# Tuning a nanobody against a Knr4/Smi1-like protein

The nanobody covers a surface built largely from loops on a Knr4/Smi1-like domain-containing protein from Actinotalea ferrariae. Tryptophans and phenylalanines crowd this patch, with leucines and several charged residues alongside them.

Target sequence: MRDPNLTGLLAELEDQLRRQGAPIVDHLVSGSSDEQIDAVIAPLGIALPEELRVWWRWQDGLADPEVEGGLPGGWEPMSIAHAVARHAEEPHREDGTVGDLYWRDEWLPFAIWGNDVLFVDCGRTDAEGAAAPVRCRRWFGWEGSEADRAQSLAEVVRIWVTALGEGYCVWDPAADLWELRDPGALSALGGLWLF

Starting nanobody: QVQLAESGGGLVQPGGSLRLSCSASGGTVPILTVGWYRQAPGKQRELVASIALDKSGKTNYADSVKGRFTISRDNVEKRVYLEMNNLKPEDTAVYYCNAKNALGEYWGQGTQVTVSS

This is the structural model for those sequences.
């Protein structure tokens, strides 16, 4: 099953990336088959939301890990193998552990920036099995709030597409980074936390 | 509002070592760069070292501290450190943690480092 809304948004994202001349679009590895995705995910025991399956059918990481800039906000898309490895590496909740940084078994990352991750809370997948909330965890100086999330991966990609299309976020080839030209507009979209 | 907290300053003899620590809270967007600046009495604030928080981890140092100071990040402790070795009297200053994100630039309150006999 495919999510045509997310699939179409990803195609538009690629088009916007090409229009900007962002290098990331030429380094995406072709996505995985459903059989490959199922094999990699199976040991986790997670019911994978359809939108994450669409994400990995779309791409499976970067051909050159040294490519600069990432997707808007600097986000490097993860291969499914990288996502599972990162999930296993994160400290999970332990008895007596107090803190905001332990990882939940149902959280599956899909993009990184340095040590920061975007992840899907697969434990909150909707009744159709299609979408789950997207959240961010950053290691330094950031304390997320309930408002710093998206209700779906499609919402995240829509925010990226809108930011590029409206010029709120622009690729700067001289600096090899994404320039935020209108943080206020990004905040009004509810998406500043992504950037 | 990003709030920065420094620690680790103090009095040390020439040739000694100190490690400064910076933590941050309250941010709504990622911090892109952390730096240490210092200001001695009657002088302008100057960059000592900086580190990018993206995957590059690119560092930069003032010439006067190269080979003696090391800036690093610790993902477990959620801190940025400045390890200062072979300290000299001319390193005496208030040291400030600085953070930059897409919205602006933020400063800690400063921590005194005094290198004296």
């Amino acid at each position: 099953m495919r999510d045509p809304n997310l699939t179409g948004l990803l195609a538009e994202l690629e088009d916007q990336l090409r229009r900007q001349g962002a290098p990331i679009v030429d380094h995406l590895v072709s996505g995985s088959s459903d059989e490959q995705i199922d094999a990699v995910i199976a040991p986790l025991g997670i019911a994978l939301p359809e939108e994450l399956r669409v994400w990995w059918r779309w791409q499976d990481g970067l051909a050159d890990p040294e490519v600069e800039g990432g997707l808007p906000g600097g986000w490097e898309p993860m291969s499914i193998a990288h996502a599972v490895a990162r999930h296993a590496e994160e400290p999970h909740r332990e008895d007596g552990t107090v803190g905001d940084l332990y990882w939940r078994d149902e959280w599956l990352p899909f993009a990184i920036w340095g040590n920061d991750v975007l992840f899907v809370d697969c434990g909150r997948t909707d009744a159709e099995g299609a979408a789950a909330p997207v959240r961010c965890r950053r290691w330094f100086g950031w304390e997320g709030s309930e408002a710093d999330r998206a209700q779906s991966l499609a919402e995240v990609v829509r925010i990226w597409v809108t930011a590029l299309g409206e010029g709120y976020c622009v690729w700067d080839p001289a600096a090899d980074l994404w320039e935020l030209r209108d943080p206020g507009a990004l905040s009004a979209l509810g998406g500043l936390w992504l950037f | 509002q990003v709030q920065l907290a420094e620690s680790g300053g103090g009095l040390v003899q020439p040739g000694g070592s100190l490690r400064l620590s910076c933590s941050a809270s309250g941010g709504t967007v990622p911090i892109l760069t952390v730096g240490w600046y210092r200001q001695a009495p009657g002088k302008q604030r100057e960059l000592v070292a900086s580190i990018a928080l993206d995957k590059s981890g690119k560092t930069n140092y003032a010439d006067s501290v190269k080979g003696r100071f090391t800036i690093s990040r610790d993902n477990v402790e959620k801190r940025v450190y400045l390890e200062m070795n072979n300290l000299k009297p001319e390193d005496t200053a208030v040291y400030y943690c600085n953070a930059k994100n897409a919205l602006g630039e933020y400063w800690g309150q400063g921590t005194q480092v005094t290198v004296s006999s």

All structures and binding effects here are model predictions, so experiments might show something different. Residues are numbered sequentially along each chain, without an antibody numbering scheme. Every mutation is in the nanobody, and each variant is compared with its parent, the best design so far.

## G26Y

Q: What happens when G26, in the binding loop CDR1, becomes tyrosine?

A: Predicted affinity is much lower. G26 only grazes target G141 and E143, and the tyrosine variant cannot be placed reliably on the target. The ring may lack room, or the loop may need a backbone shape that glycine adopts easily.

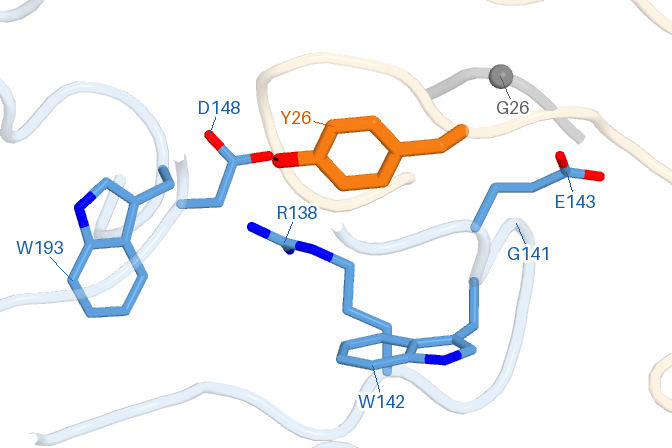
G26Y, with the old residue in gray, the new one in orange, and target residues including G141, W142 and E143 in blue. Here and below, any dashes link polar atoms that lie close in one sampled model; the description keeps to bonds found in a majority of the models.

## V34A

Q: How does trimming V34 in CDR1 to alanine affect the design?

A: V34A is expected to be a much weaker binder. V34 rests against target F140, while the alanine variant has no dependable bound structure. Removing valine's methyl groups probably leaves a gap beside that ring, or loosens the nanobody's own packing.

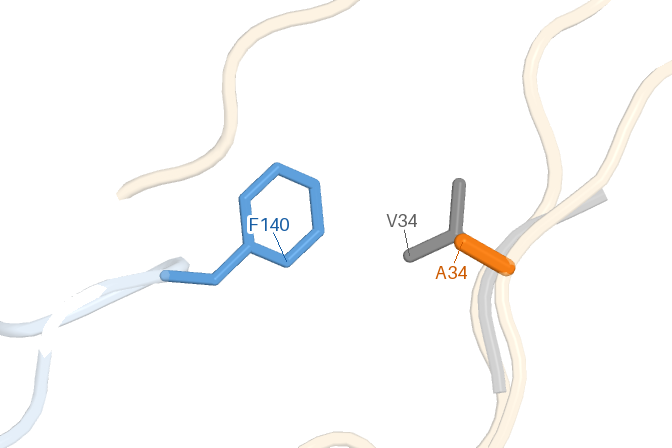
V34A beside target F140.

## P30D and K55W

Q: What comes of pairing P30D in CDR1 with K55W in CDR2?

A: The calculation strongly disfavors the pair. In the parent, P30 lies against target W113, R138 and F195. Binder K55 forms a salt bridge with target E76 and hydrogen bonds to the backbone of P65 and V67. Tryptophan cannot supply that charge, but the variant's placement is uncertain and neither mutation can be blamed alone.

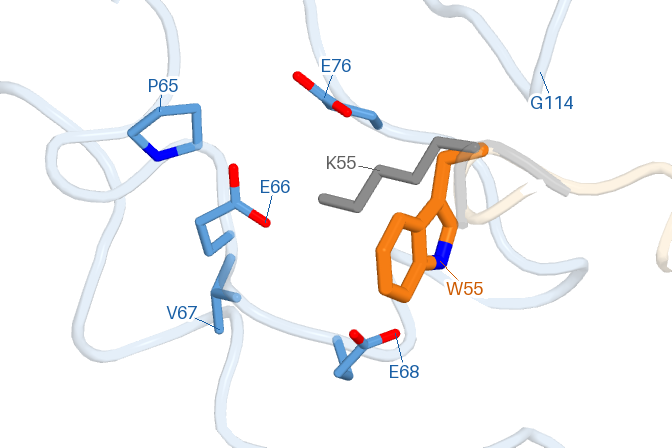
K55W, with the variant laid onto the parent's pose, near target P65, V67 and E76.

## G27N

Q: What does asparagine do in place of G27 in CDR1?

A: Predicted affinity is about the same, and the parent is kept. G27 makes a backbone hydrogen bond with target G141, whereas N27 only brushes F140, G141 and W142. That particular bond therefore seems dispensable.

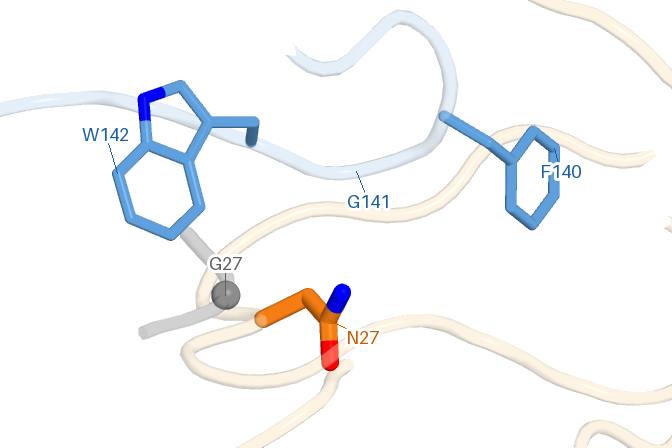
G27N near target F140, G141 and W142.

## L53M

Q: How does methionine compare with L53 in CDR2?

A: L53M is a poorer predicted binder. L53 nestles among target W113, W139 and F140, and no trustworthy arrangement emerges with methionine. Both side chains are hydrophobic, so leucine's compact, branched shape may be what suits these rings.

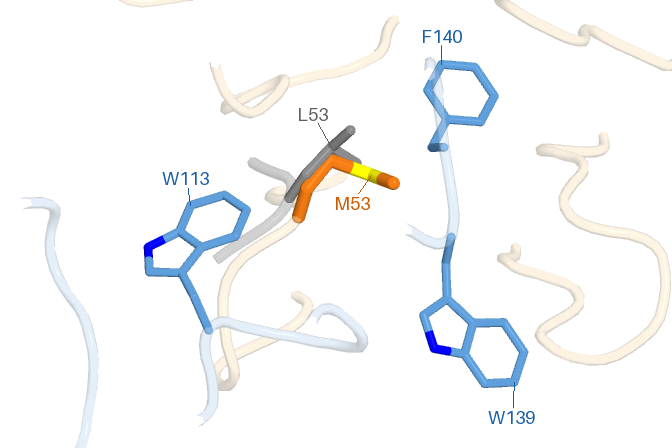
L53M with target W113, W139 and F140.

## G26I

Q: What if G26 in CDR1 becomes isoleucine?

A: This variant is predicted to bind much more weakly. Glycine's light contact with target G141 and E143 gives way to a complex too uncertain to interpret. Aromatic and branched aliphatic replacements both fare badly, which suggests a need for glycine's small size or backbone freedom.

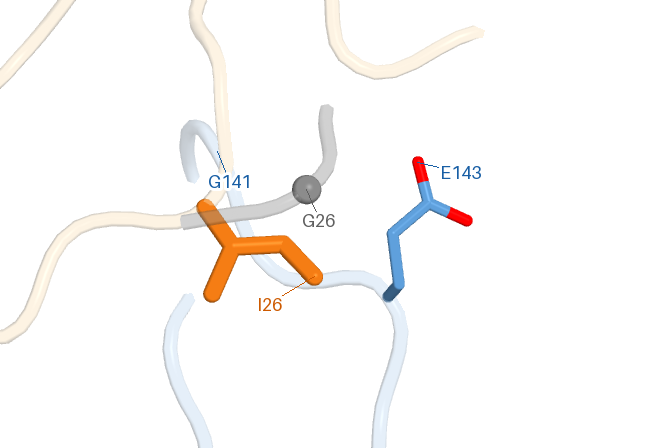
G26I near target G141 and E143.

## T28I and A102P

Q: How do T28I in CDR1 and A102P in CDR3 fare together?

A: Predicted affinity is higher, and this variant becomes the parent. T28 skims target W142 and W193; I28 does likewise and also approaches R149. Binder P102 leans on target L180, as alanine did. Added nonpolar surface may help, but the contacts change too little to explain the gain or assign it to either mutation.

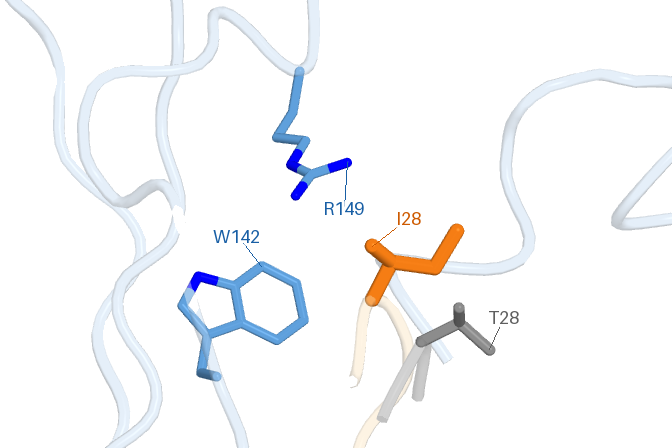
T28I near target W142 and R149.

## P30R

Q: What follows from replacing P30 in CDR1 with arginine?

A: P30R is predicted to bind more tightly and is carried forward. In this parent, proline contacts target R138 and F195. Arginine lies against W113 and F195 and adds a hydrogen bond to the target backbone at G73. Its long side chain plausibly preserves aromatic packing while reaching a carbonyl, to which proline has no hydrogen to donate.

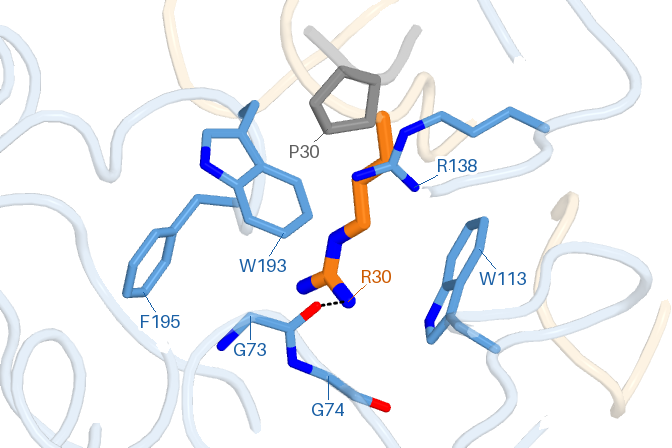
P30R among target G73, W113, R138 and F195.

## I28T and D54Y

Q: What is the effect of the reversion I28T in CDR1 combined with D54Y in CDR2?

A: The result is a far poorer predicted binder. I28, which touches target L192 in the current parent, gives way to a threonine with a backbone hydrogen bond to W142. Binder position 54 stays against target W113, and binder N75 gains a backbone hydrogen bond to W139. Lost hydrophobic contact, tyrosine's bulk or the removed charge could outweigh the new bonds; the pair does not separate these causes.

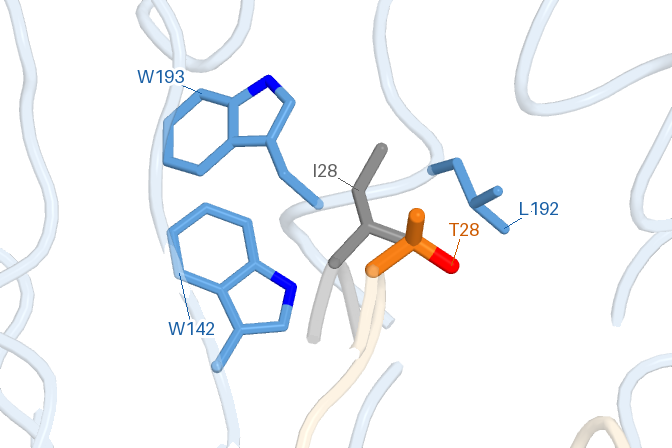
I28T with target W142, L192 and W193.

## L103V

Q: Does shortening L103 in CDR3 to valine matter?

A: The calculation has no clear preference, so the parent stays. Either side chain meets target P183. Elsewhere, binder V29 gains a backbone hydrogen bond to target R138, while binder I28 loses contact with L192. The smaller hydrophobic residue appears sufficient to cover P183.

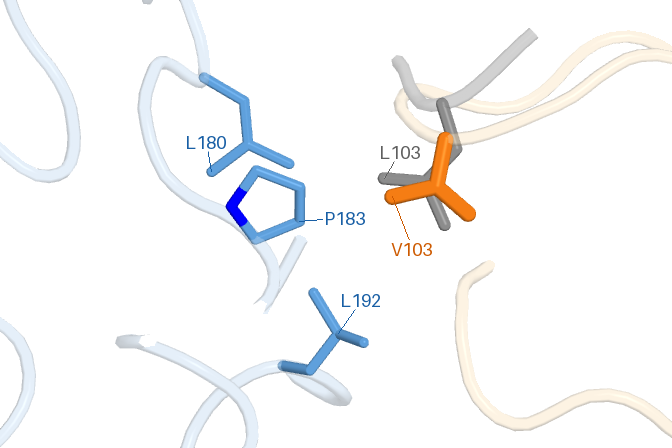
L103V near target L180, P183 and L192.

## P102V

Q: How does valine perform in place of P102 in CDR3?

A: P102V is expected to be a stronger binder and becomes the parent. Valine keeps proline's contact with target L180 and also reaches F195, probably filling this hydrophobic patch more fully. Changes elsewhere may contribute: binder G27 gains a backbone hydrogen bond to target R138, while binder N75 loses its packing against W139.

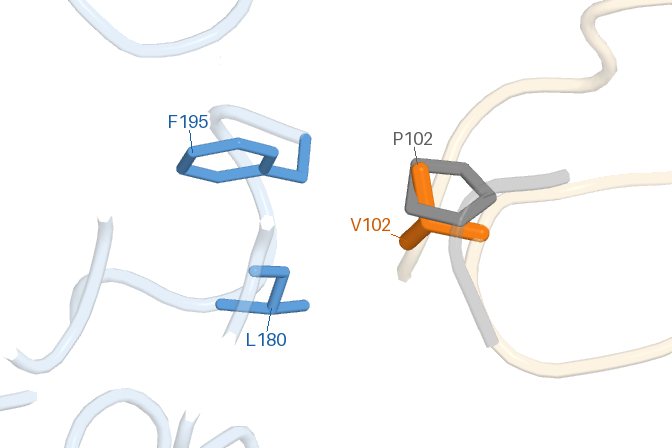
P102V with target L180 and F195.

## G26W and K55M

Q: What happens when G26W in CDR1 accompanies K55M in CDR2?

A: Predicted affinity is far lower. W26 makes only glancing contact with target G141. M55 settles against target G114, without lysine's salt bridge to E76 or hydrogen bonds to P65 and V67. Binder L53 also loses target W113, and binder N75 shifts from N115 to W139. Losing the polar contacts may be costly, but other replacements of G26 were very damaging alone, so the share due to K55M is unknown.

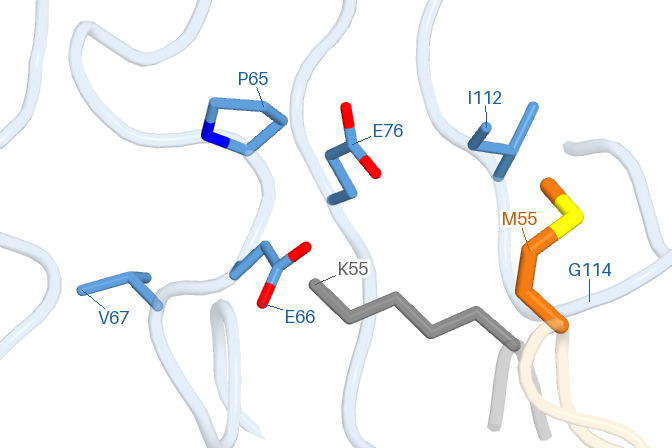
K55M near target P65, V67, E76 and G114.

## L53Y

Q: What does an aromatic ring do at CDR2 position 53, through L53Y?

A: It is strongly disfavored by the calculation. Tyrosine still meets target W113 and W139 but loses leucine's contact with F140, and binder G27 loses its hydrogen bond to target R138. Together with L53M, this suggests a site that selects closely for leucine's shape.

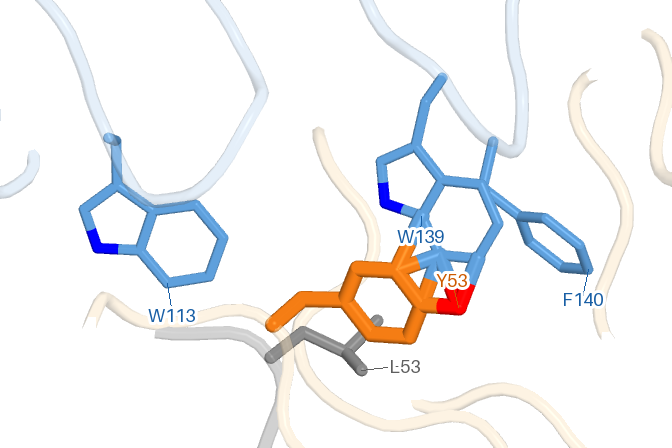
L53Y among target W113, W139 and F140.

## R30P

Q: How does the current parent respond to restoring proline in CDR1 with R30P?

A: The variant is predicted to bind far more weakly. Here R30 hydrogen bonds to the target backbone at G73, L194 and F195 and lies against W113, R138 and F195. Proline keeps only the packing with R138 and F195. Binder G27 and I28 also lose their backbone bonds to R138, and binder V29 loses F195, so arginine may hold the surrounding loop in place.

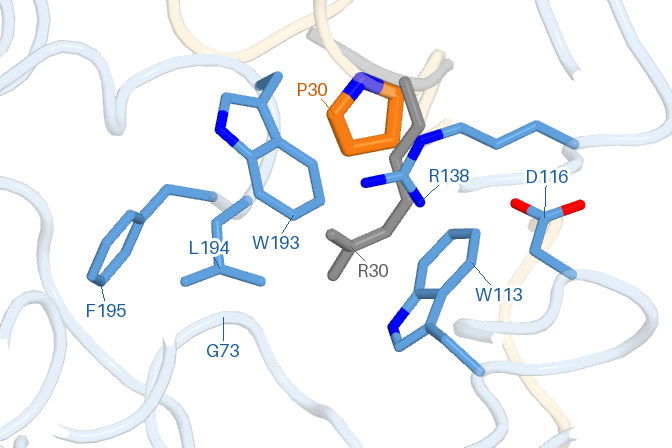
R30P with target G73, W113, R138, L194 and F195.

## L32V and L103P

Q: What results from combining L32V in CDR1 with L103P in CDR3?

A: This pair is expected to give a weaker binder. V32 retains leucine's contact with target W113, but P103 leaves P183 and finds no lasting partner. Binder G27, I28 and V29 lose contacts with target R138, W193 and L192, respectively, and binder R30 sits near the like charge of R138. New contacts from binder L4 to F140 and from binder N75 to W139 apparently do not compensate.

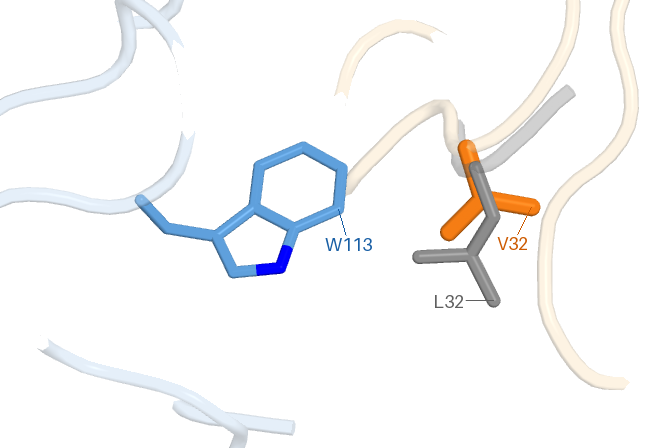
L32V, from the variant that also carries L103P, beside target W113.

## L103I

Q: What changes when L103 in CDR3 becomes its isomer, isoleucine?

A: Predicted affinity is essentially unchanged, and leucine is kept. The side chain trades target P183 for L192. Target R138 loses its backbone hydrogen bond with binder I28 and its packing with binder R30. As with valine, the position seems to accept another branched hydrophobic residue.

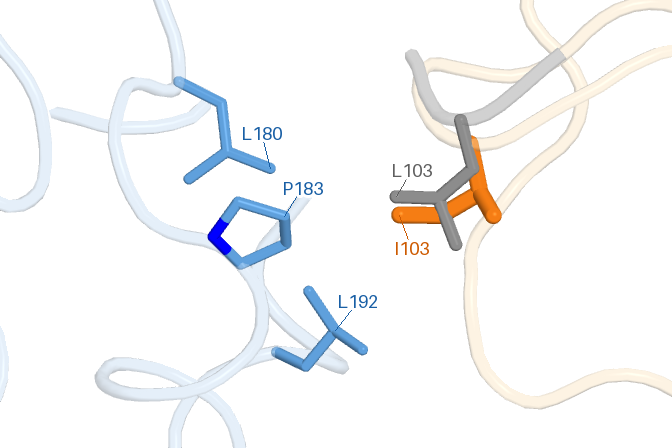
L103I near target L180, P183 and L192.

## L32V

Q: What does L32V in CDR1 do on its own?

A: It is about as good a predicted binder as the parent, which is retained. Valine maintains the contact with target W113, although binder G27 loses its bond to R138. This points to L103P, alone or in concert with L32V, as the source of the earlier pair's decline, perhaps because proline constrains CDR3 at that position.

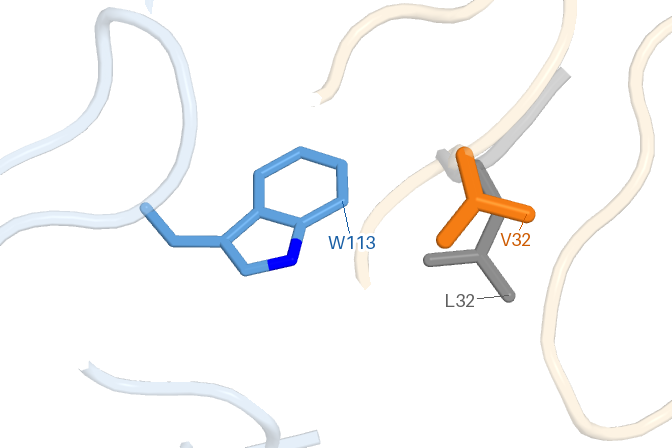
L32V beside target W113.

## The final design

The best design carries T28I, P30R and A102V, the last reached by way of proline. It is predicted to bind much more tightly than the starting nanobody, and its interface is modelled with confidence.

Final nanobody: QVQLAESGGGLVQPGGSLRLSCSASGGIVRILTVGWYRQAPGKQRELVASIALDKSGKTNYADSVKGRFTISRDNVEKRVYLEMNNLKPEDTAVYYCNAKNVLGEYWGQGTQVTVSS

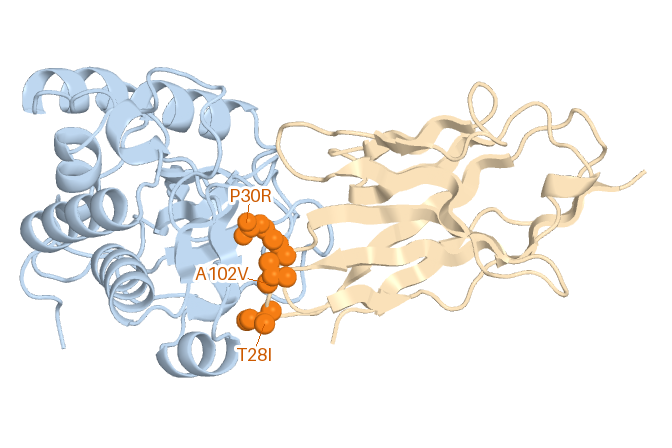
The whole final complex, with the target in pale blue, the nanobody in pale orange, and the side chains changed by T28I, P30R and A102V as orange spheres.

## What this target wants from a binder

The predictions favor closely fitting aliphatic side chains against target W113, W139 and F140. Keep binder L53, which spans these rings, and V34, which joins binder A24, I31 and V80 around F140.

At binder position 30 they favor arginine, which combines aromatic packing with hydrogen bonds to the target backbone. Valine is preferred at 102, against target L180 and F195. Binder I28 covers target L192 and W193, and binder K55 pairs with target E76 and the nearby backbone. Both are sensible to retain, although neither position is mutated in isolation.

There is latitude for asparagine at binder position 27, valine at 32, and valine or isoleucine at 103. The calculations disfavor bulky replacements for G26, alanine at 34, methionine or tyrosine at 53, a return to proline at 30 and, less certainly, proline at 103.